Biochemist: The target is a bacterial Trm112 family protein.

Its sequence is: MDKRLLDILCCPLTKAPLRTLSEPELAALNHTITAGEVHTHAGARVGQPIAAALITRDGHTIYRLDDDIPVMLADESIATAQLTDFPRP

The starting minibinder is: SLYKKVIKRLDEMYEEKLKEFSGSFKKFKKKLKEKASDEDDISVDELIEIAGNDFAALYFLLIKFANVLSDKDKKKVIKKLKEVRREERKRNQ

Co-folded model of the target and the binder:
């Protein structure tokens, strides 16, 4: 992901700025995904581990990256509140 | 209008720290002005067509308009971005 393009990206729900999900955060997200306990904002179950993602700087909302493309769809966002042992910055 | 919103955000982007992409945005703005105006507005489909295979222009549409575009329209932009990225990977193998 080009960091200069990341600087101009914001959450479509809140306009909050975004950062790259860290490796420990991604591991915690994927741990909860493999347990089958993660649902998107629209309620769809997340069935596969995520390779890369962005998170709002407030730590509340995750957007996945598909081939370095941020999937900036509110319906496909993931709230961190549902995650087990998610690191809190 | 969508035309005015796009022009405004392009002008804001050009003055930011994204000088590497300024050529792409300049071309996009020029093509937009040739096809649309305040009286002759533009659709999202036409914006995608103007952006063509220019990844920076498509990316601009996604990120600057994420809270303005409908999810339907954002899906169109994301689909095009994925197509362009796949073609870039073929050339860069």
């Amino acid at each position: 992901m080009d960091k200069r393009l990341l600087d101009i990206l914001c959450c479509p729900l809140t306009k909050a700025p975004l950062r790259t999900l860290s490796e420990p955060e991604l591991a915690a997200l994927n741990h909860t995904i493999t347990a089958g306990e993660v649902h998107t904002h629209a309620g769809a179950r997340v069935g596969q581990p995520i390779a890369a993602a962005l998170i709002t700087r407030d730590g509340h909302t995750i957007y996945r990256l598909d081939d370095d493309i941020p999937v900036m769809l509110a319906d496909e966002s993931i709230a961190t509140a549902q995650l087990t042992d998610f690191p809190r910055p | 209008s969508l035309y005015k919103k796009v022009i405004k955000r392009l002008d804001e982007m050009y003055e930011e720290k994204l000088k590497e992409f300024s050529g792409s945005f300049k071309k996009f703005k020029k093509k937009l002005k040739e096809k649309a105006s305040d009286e002759d507005d533009i659709s999202v489909d036409e914006l995608i067509e103007i952006a063509g295979n220019d990844f920076a222009a498509l990316y601009f549409l996604l990120i600057k308009f994420a809270n303005v575009l409908s999810d339907k329209d954002k899906k169109k932009v994301i689909k095009k971005l994925k197509e362009v990225r796949r073609e870039e990977r073929k050339r860069n193998q």

Structural biologist: All structures and outcomes here come from computational predictions of the interface, and none is confirmed by experiment.

Biochemist: What does Lys82Asn, in the binder's helix 5, do?

Structural biologist: It ranks worse than the start. Lys82 forms a salt bridge with the target's Asp66, although it also lies near the target's like-charged Arg64. With the shorter, neutral asparagine, the binder cannot be placed reliably, which suggests the bridge outweighs that repulsion. The start remains the current lead.

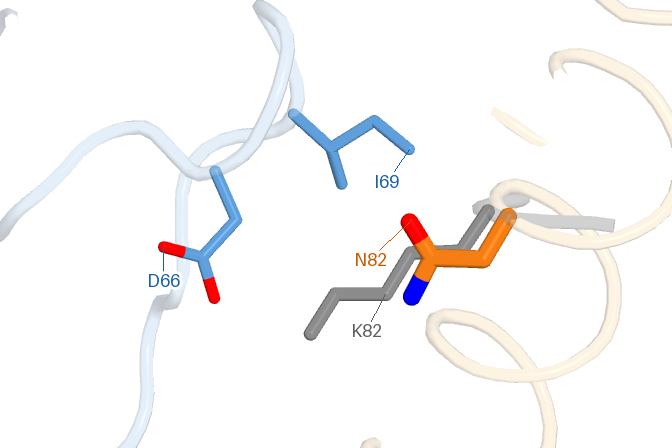
Lys82Asn beside target Asp66 and Ile69, with the old side chain gray, the new one orange and target residues blue. Only one of the repeated predictions is pictured each time, with dashes for its possible hydrogen bonds; the text goes by what most predictions agree on, which may be fewer bonds.

Biochemist: How about Phe21Asn in a binder loop, together with Lys74Phe in helix 5?

Structural biologist: The pair is predicted to bind far more weakly. Phe21 rests against the target's Leu5, while Lys74 touches target Leu73 and hydrogen-bonds to the backbone of Met72. The variant has no dependable docking arrangement, and either loss could be responsible.

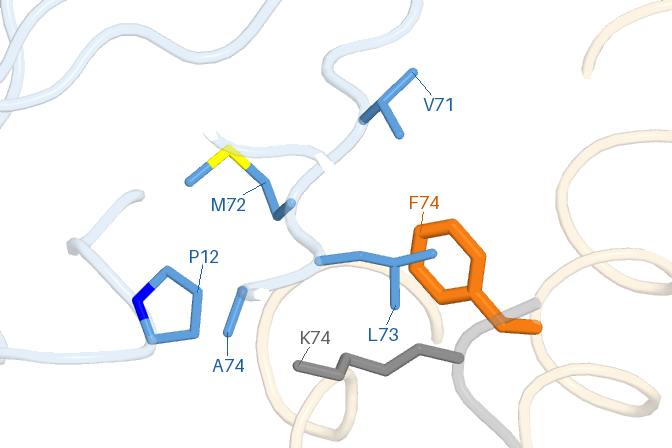
Lys74Phe with target Pro12, Val71, Met72, Leu73 and Ala74.

Biochemist: And reversing a charge in helix 5 with Asp71Lys?

Structural biologist: That ranks far worse. The binder's Asp71 lies against target Leu73 and near the negative Asp75, so a lysine might look attractive. Yet the modelled complex becomes uncertain. Charge pairing alone appears to be a poor guide at this position.

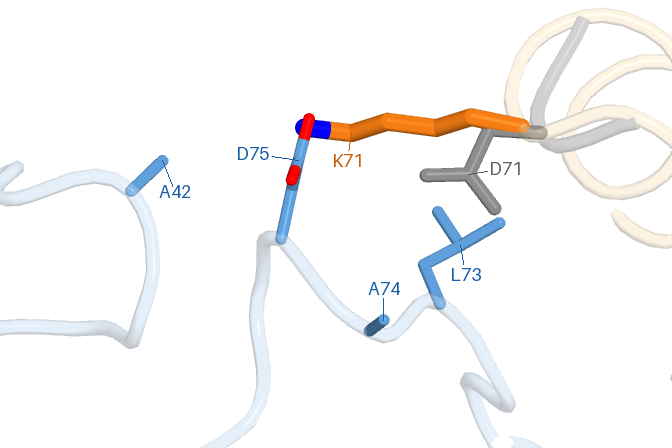
Asp71Lys, overlaid on the earlier design's pose, with target Ala42, Leu73, Ala74 and Asp75.

Biochemist: What happens with Tyr59Glu in the binder's helix 4?

Structural biologist: It is predicted to be neutral, so the tyrosine stays. Its ring touches the target's Met1, Leu5 and Pro70, whereas glutamate reaches only Leu5. Meanwhile, binder Phe21 picks up target Asp2 and Arg4, which may offset the loss.

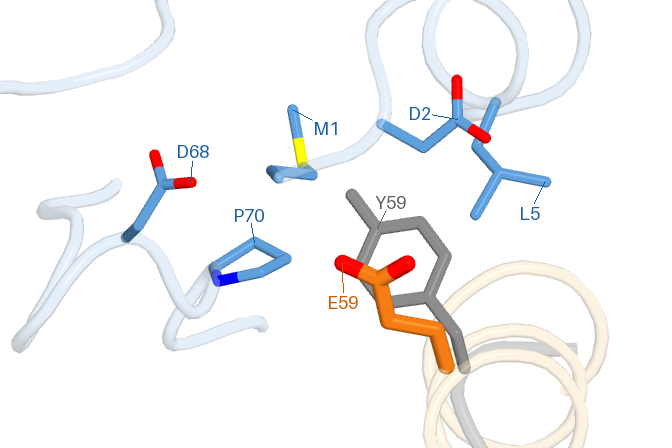
Tyr59Glu among target Met1, Asp2, Leu5, Asp68 and Pro70.

Biochemist: The next step combines Leu62Phe in helix 4 with Asn67Gly in the following loop.

Structural biologist: It ranks worse. In the current lead, Leu62 meets the target's Pro70 and Asn67 meets its Pro12. The variant settles into no convincing pose. A larger ring might crowd the interface, or glycine might loosen the loop, but the effects cannot be separated.

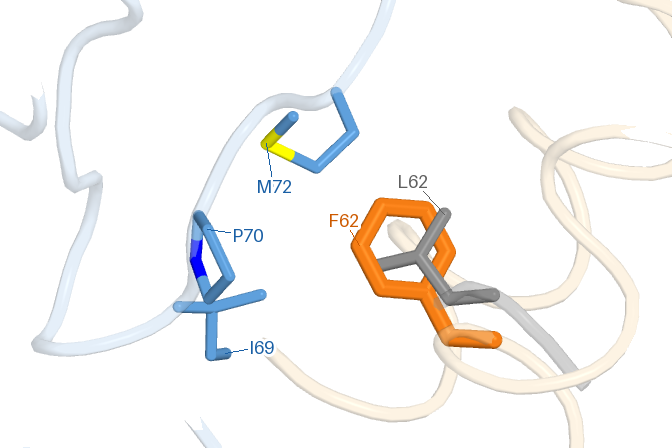
Leu62Phe near target Ile69, Pro70 and Met72.

Biochemist: What about Ile63Ser, also in helix 4?

Structural biologist: This variant is predicted to bind far more tightly and becomes the current lead. Isoleucine leans on the target's Ile8 and Leu9. Serine keeps Leu9 and adds a hydrogen bond to the backbone of target Cys10. A small hydroxyl side chain plausibly suits this spot because it can satisfy a backbone polar group, which a hydrocarbon cannot.

Other contacts shift too. Binder Lys17 and Leu18 now reach target Asp7, while binder Met13 leaves target Ile8 and binder Asn67 leaves target Pro12.

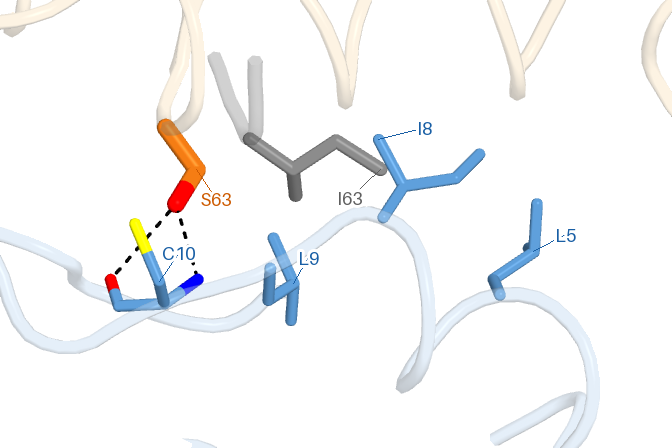
Ile63Ser with target Leu5, Ile8, Leu9 and Cys10.

Biochemist: How do Lys74His and Leu81Val fare in helix 5?

Structural biologist: Together they are predicted to be deleterious. Histidine keeps the lysine's contact with target Leu73 and adds Met72, and valine still touches target Ile69. However, binder Leu62 loses target Met72, and binder Ile78 loses target Val71. The cost may lie in poorer packing along that target loop.

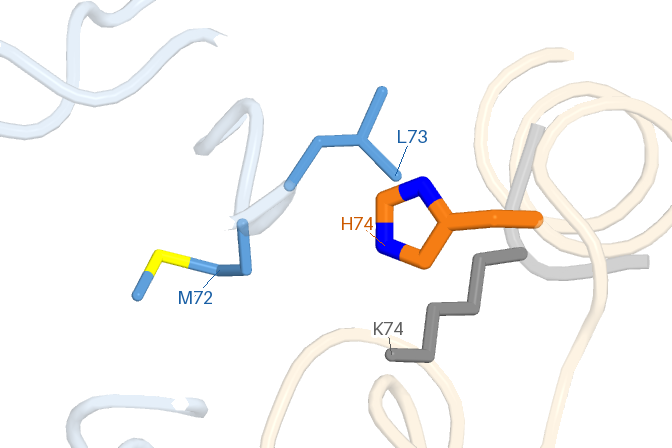
Lys74His beside target Met72 and Leu73.

Biochemist: And Glu20Trp in the loop after helix 1, with Ala56Val in helix 4?

Structural biologist: That ranks worse. Tryptophan still lies against the target's Arg4 but cannot make glutamate's salt bridge to it. Binder position 56 only grazes target Leu5 and Ile8 with either side chain. Binder Leu18 and Phe25 also lose Ile8, so both charge pairing and packing may suffer.

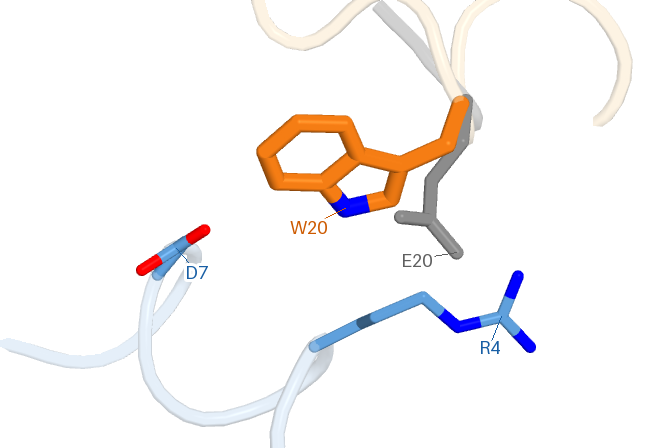
Glu20Trp with target Arg4 and Asp7.

Biochemist: What does Phe21Arg do alone in that loop?

Structural biologist: Predicted binding is far weaker. Phenylalanine covers Arg4, Leu5 and Ile8 on the target's N-terminal helix, while arginine finds no lasting partner. Binder Lys17 and Leu18 lose contacts with that helix too. I infer that the patch favors a nonpolar ring over a flexible positive side chain, especially with Arg4 nearby.

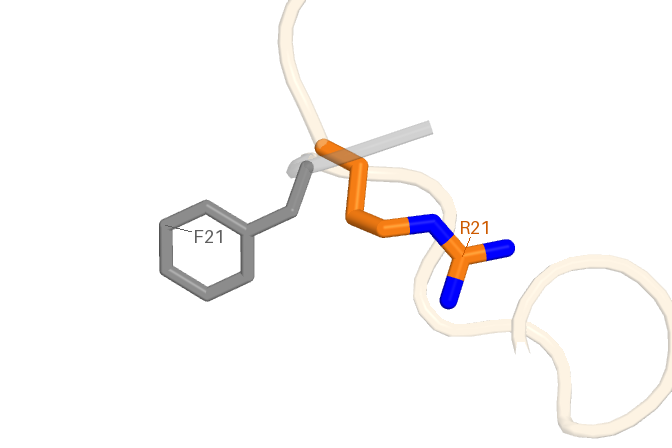
Phe21Arg, with the old binder overlaid on the new pose.

Biochemist: And Tyr59Ile in helix 4?

Structural biologist: It ranks worse. In the current lead, Tyr59 spans the target's Met1, Leu5, Ile8, Leu9 and Pro70. Isoleucine misses Met1 and Leu9, and the bridge from binder Glu20 to target Arg4 disappears. The ring's reach may matter more here than in the starting design, where it touches less and glutamate is tolerated.

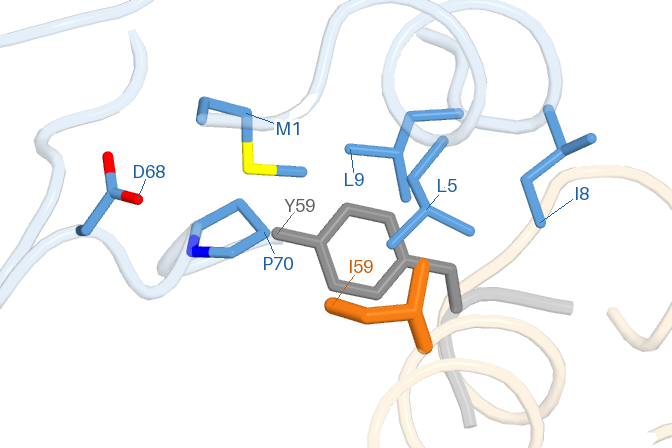
Tyr59Ile among target Met1, Leu5, Ile8, Leu9 and Pro70.

Biochemist: What about Phe21Trp in the loop, paired with Ile78Val in helix 5?

Structural biologist: The pair is predicted to bind more weakly. Tryptophan retains the target's Arg4, Leu5 and Ile8 and adds a hydrogen bond to the Arg4 backbone. Valine gives up isoleucine's packing against target Val71 and Leu73, merely brushing Ile69 and Pro70. That loss is a plausible cause, though tryptophan's bulk could contribute.

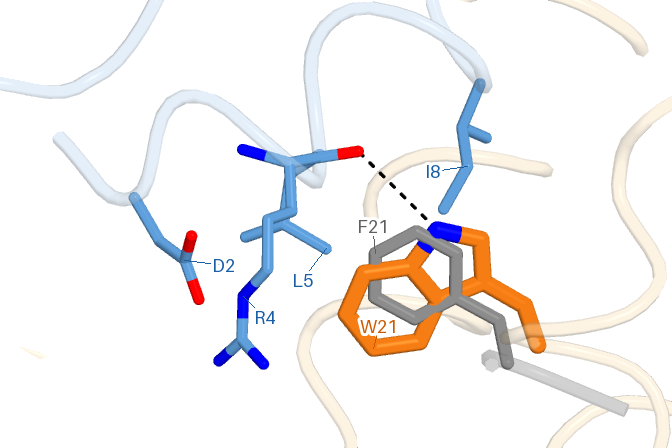
Phe21Trp with target Asp2, Arg4, Leu5 and Ile8.

Biochemist: The next step is Phe55Lys in helix 4, with Lys64Leu just beyond it.

Structural biologist: It ranks better, and both swaps enter the current lead. Lys55 touches target Leu5 as phenylalanine does, presumably through its hydrocarbon stem. Leu64 drops the lysine's contact with target Ile8 and only skims Pro12.

Nearby, binder Ala66 gains a backbone-to-backbone hydrogen bond with target Pro12, and binder Phe65 meets target Lys15, although binder Leu18 and Lys74 lose some packing. The loop may be seated better, but neither swap can take the credit alone.

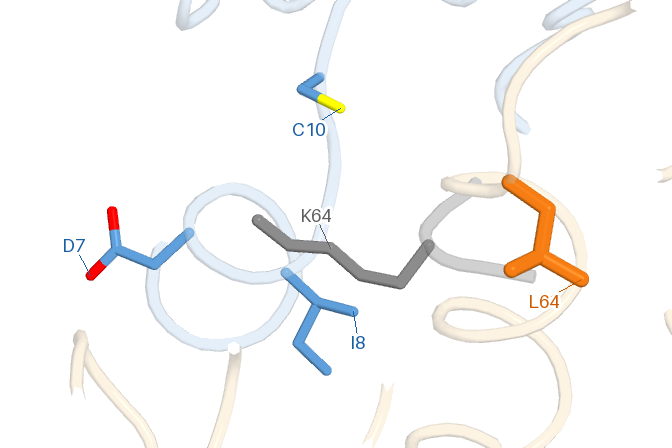
Lys64Leu near target Asp7, Ile8 and Cys10.

Biochemist: How about Phe60Leu in helix 4 and Asp71Val in helix 5?

Structural biologist: They are predicted to be deleterious. Binder position 60 hardly reaches target Ile8 either way. Asp71, however, now hydrogen-bonds to the backbone of target Ala74 and Asp75. Valine keeps some packing but cannot make those bonds. Aspartate often accepts hydrogen bonds at the start of a helix, and that role could also explain the result with lysine.

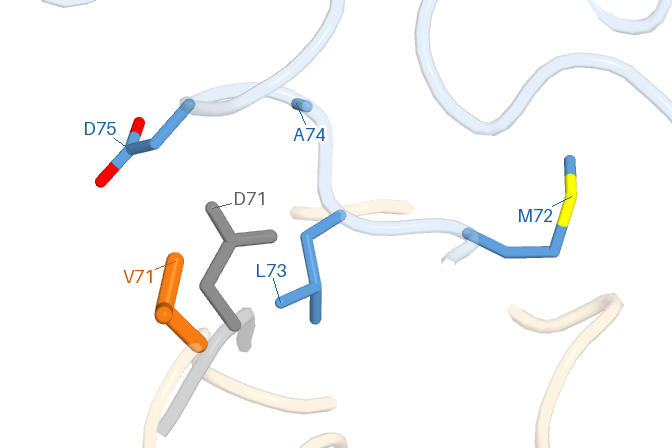
Asp71Val beside target Met72, Leu73, Ala74 and Asp75.

Biochemist: And Leu81Ile in helix 5?

Structural biologist: It ranks about the same, so leucine stays. Both side chains rest on the target's Ile69, suggesting that this hydrophobic contact tolerates different branching.

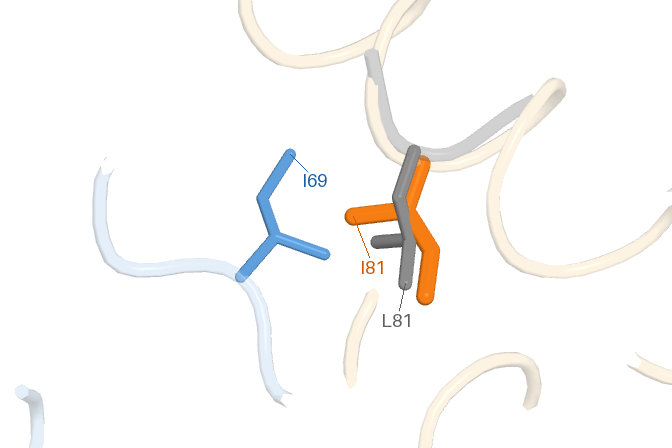
Leu81Ile with target Ile69.

Biochemist: What do Phe21Tyr in the loop and Lys74Leu in helix 5 do together?

Structural biologist: They rank far worse. Tyrosine keeps the ring's contacts and adds a hydrogen bond to the target's Leu5 backbone. Leucine settles against target Leu73, which the lysine only grazes. Binder Ala66 loses its backbone bond to target Pro12, but the contacts do not readily explain so large a drop.

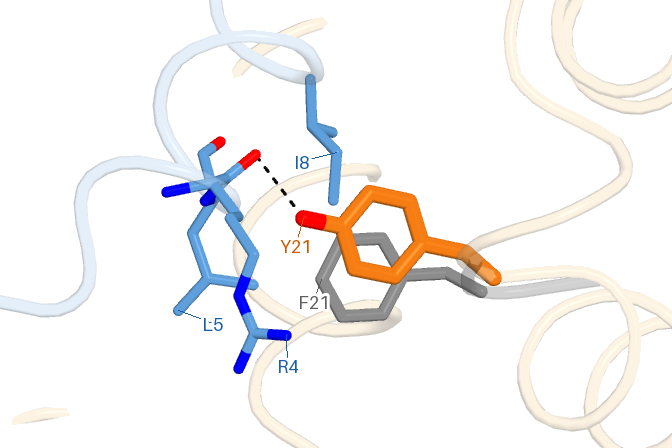
Phe21Tyr with target Arg4, Leu5 and Ile8.

Biochemist: What about Glu20Lys and Phe65Asp, both in binder loops?

Structural biologist: This variant is predicted to bind more tightly and becomes the current lead. Lys20 still lies along the target's Arg4, but its salt bridge goes to target Asp7 instead. Asp65 trades phenylalanine's packing against target Pro12 and Lys15 for a salt bridge with Lys15. Binder Leu18 also regains target Ile8. Each new charge has an opposite partner, which probably helps, though their separate contributions are unknown.

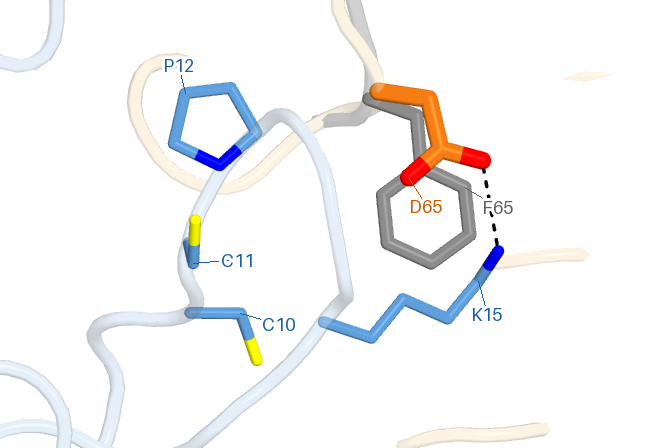
Phe65Asp with target Cys10, Cys11, Pro12 and Lys15.

Biochemist: And Lys17Met in helix 1, with Arg85Asn in helix 5?

Structural biologist: That step ranks worse. Lys17 hydrogen-bonds to the target's Asp7 backbone and touches Cys10, whereas methionine only nestles against Asp7 and Ile8. Arg85 forms a salt bridge with target Asp67 and hydrogen-bonds to the backbone of Asp66 and Asp67, but asparagine scarcely reaches that loop. Losing either set of polar contacts could account for the result.

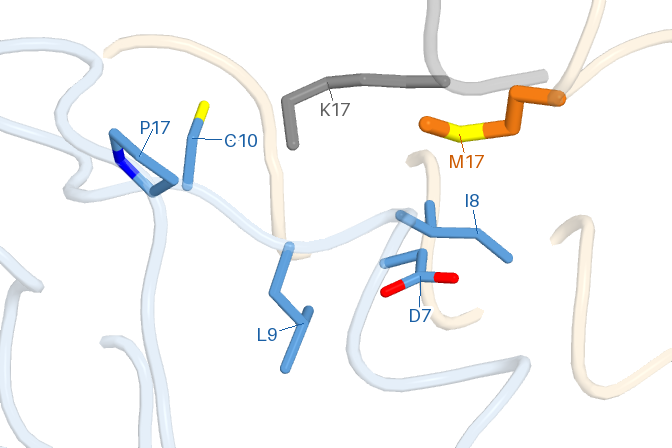
Lys17Met among target Asp7, Ile8, Leu9, Cys10 and Pro17.

Biochemist: Which design ranks best overall?

Structural biologist: The one carrying Glu20Lys, Phe55Lys, Ile63Ser, Lys64Leu and Phe65Asp. It ranks far better than the start, and its interface is predicted with confidence.

Its sequence is: SLYKKVIKRLDEMYEEKLKKFSGSFKKFKKKLKEKASDEDDISVDELIEIAGNDKAALYFLLSLDANVLSDKDKKKVIKKLKEVRREERKRNQ

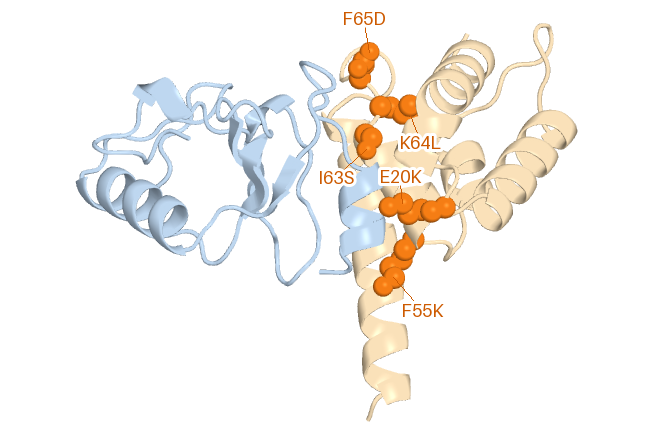
The whole final complex, with the target pale blue, the binder pale orange and side chains that differ from the start as orange spheres.

Biochemist: So what does this target want from a binder?

Structural biologist: The predictions favor hydrophobic cover of two patches. Around the target's Leu5 and Ile8, that means phenylalanine at binder position 21, supported by Leu18 and the broad ring of Tyr59. Along the target's Ile69 to Leu73, it means aliphatic side chains at binder positions 62, 78 and 81, with leucine or isoleucine serving at 81.

They also favor hydrogen bonds to the target's backbone. A small polar serine at binder position 63, reaching target Cys10, is the clearest single gain. Binder Ala66 bonds to target Pro12, and binder Asp71 to target Ala74 and Asp75. Around these sit complementary charges: binder Lys20, Asp65 and Lys82 face target Asp7, Lys15 and Asp66 respectively, while binder Arg85 and Arg89 face target Asp67.

Single swaps argue against arginine at binder position 21, isoleucine at 59, lysine at 71 and asparagine at 82. Paired swaps suggest, less firmly, keeping Lys74 and avoiding a larger ring at 21 or shorter side chains at 78 and 85.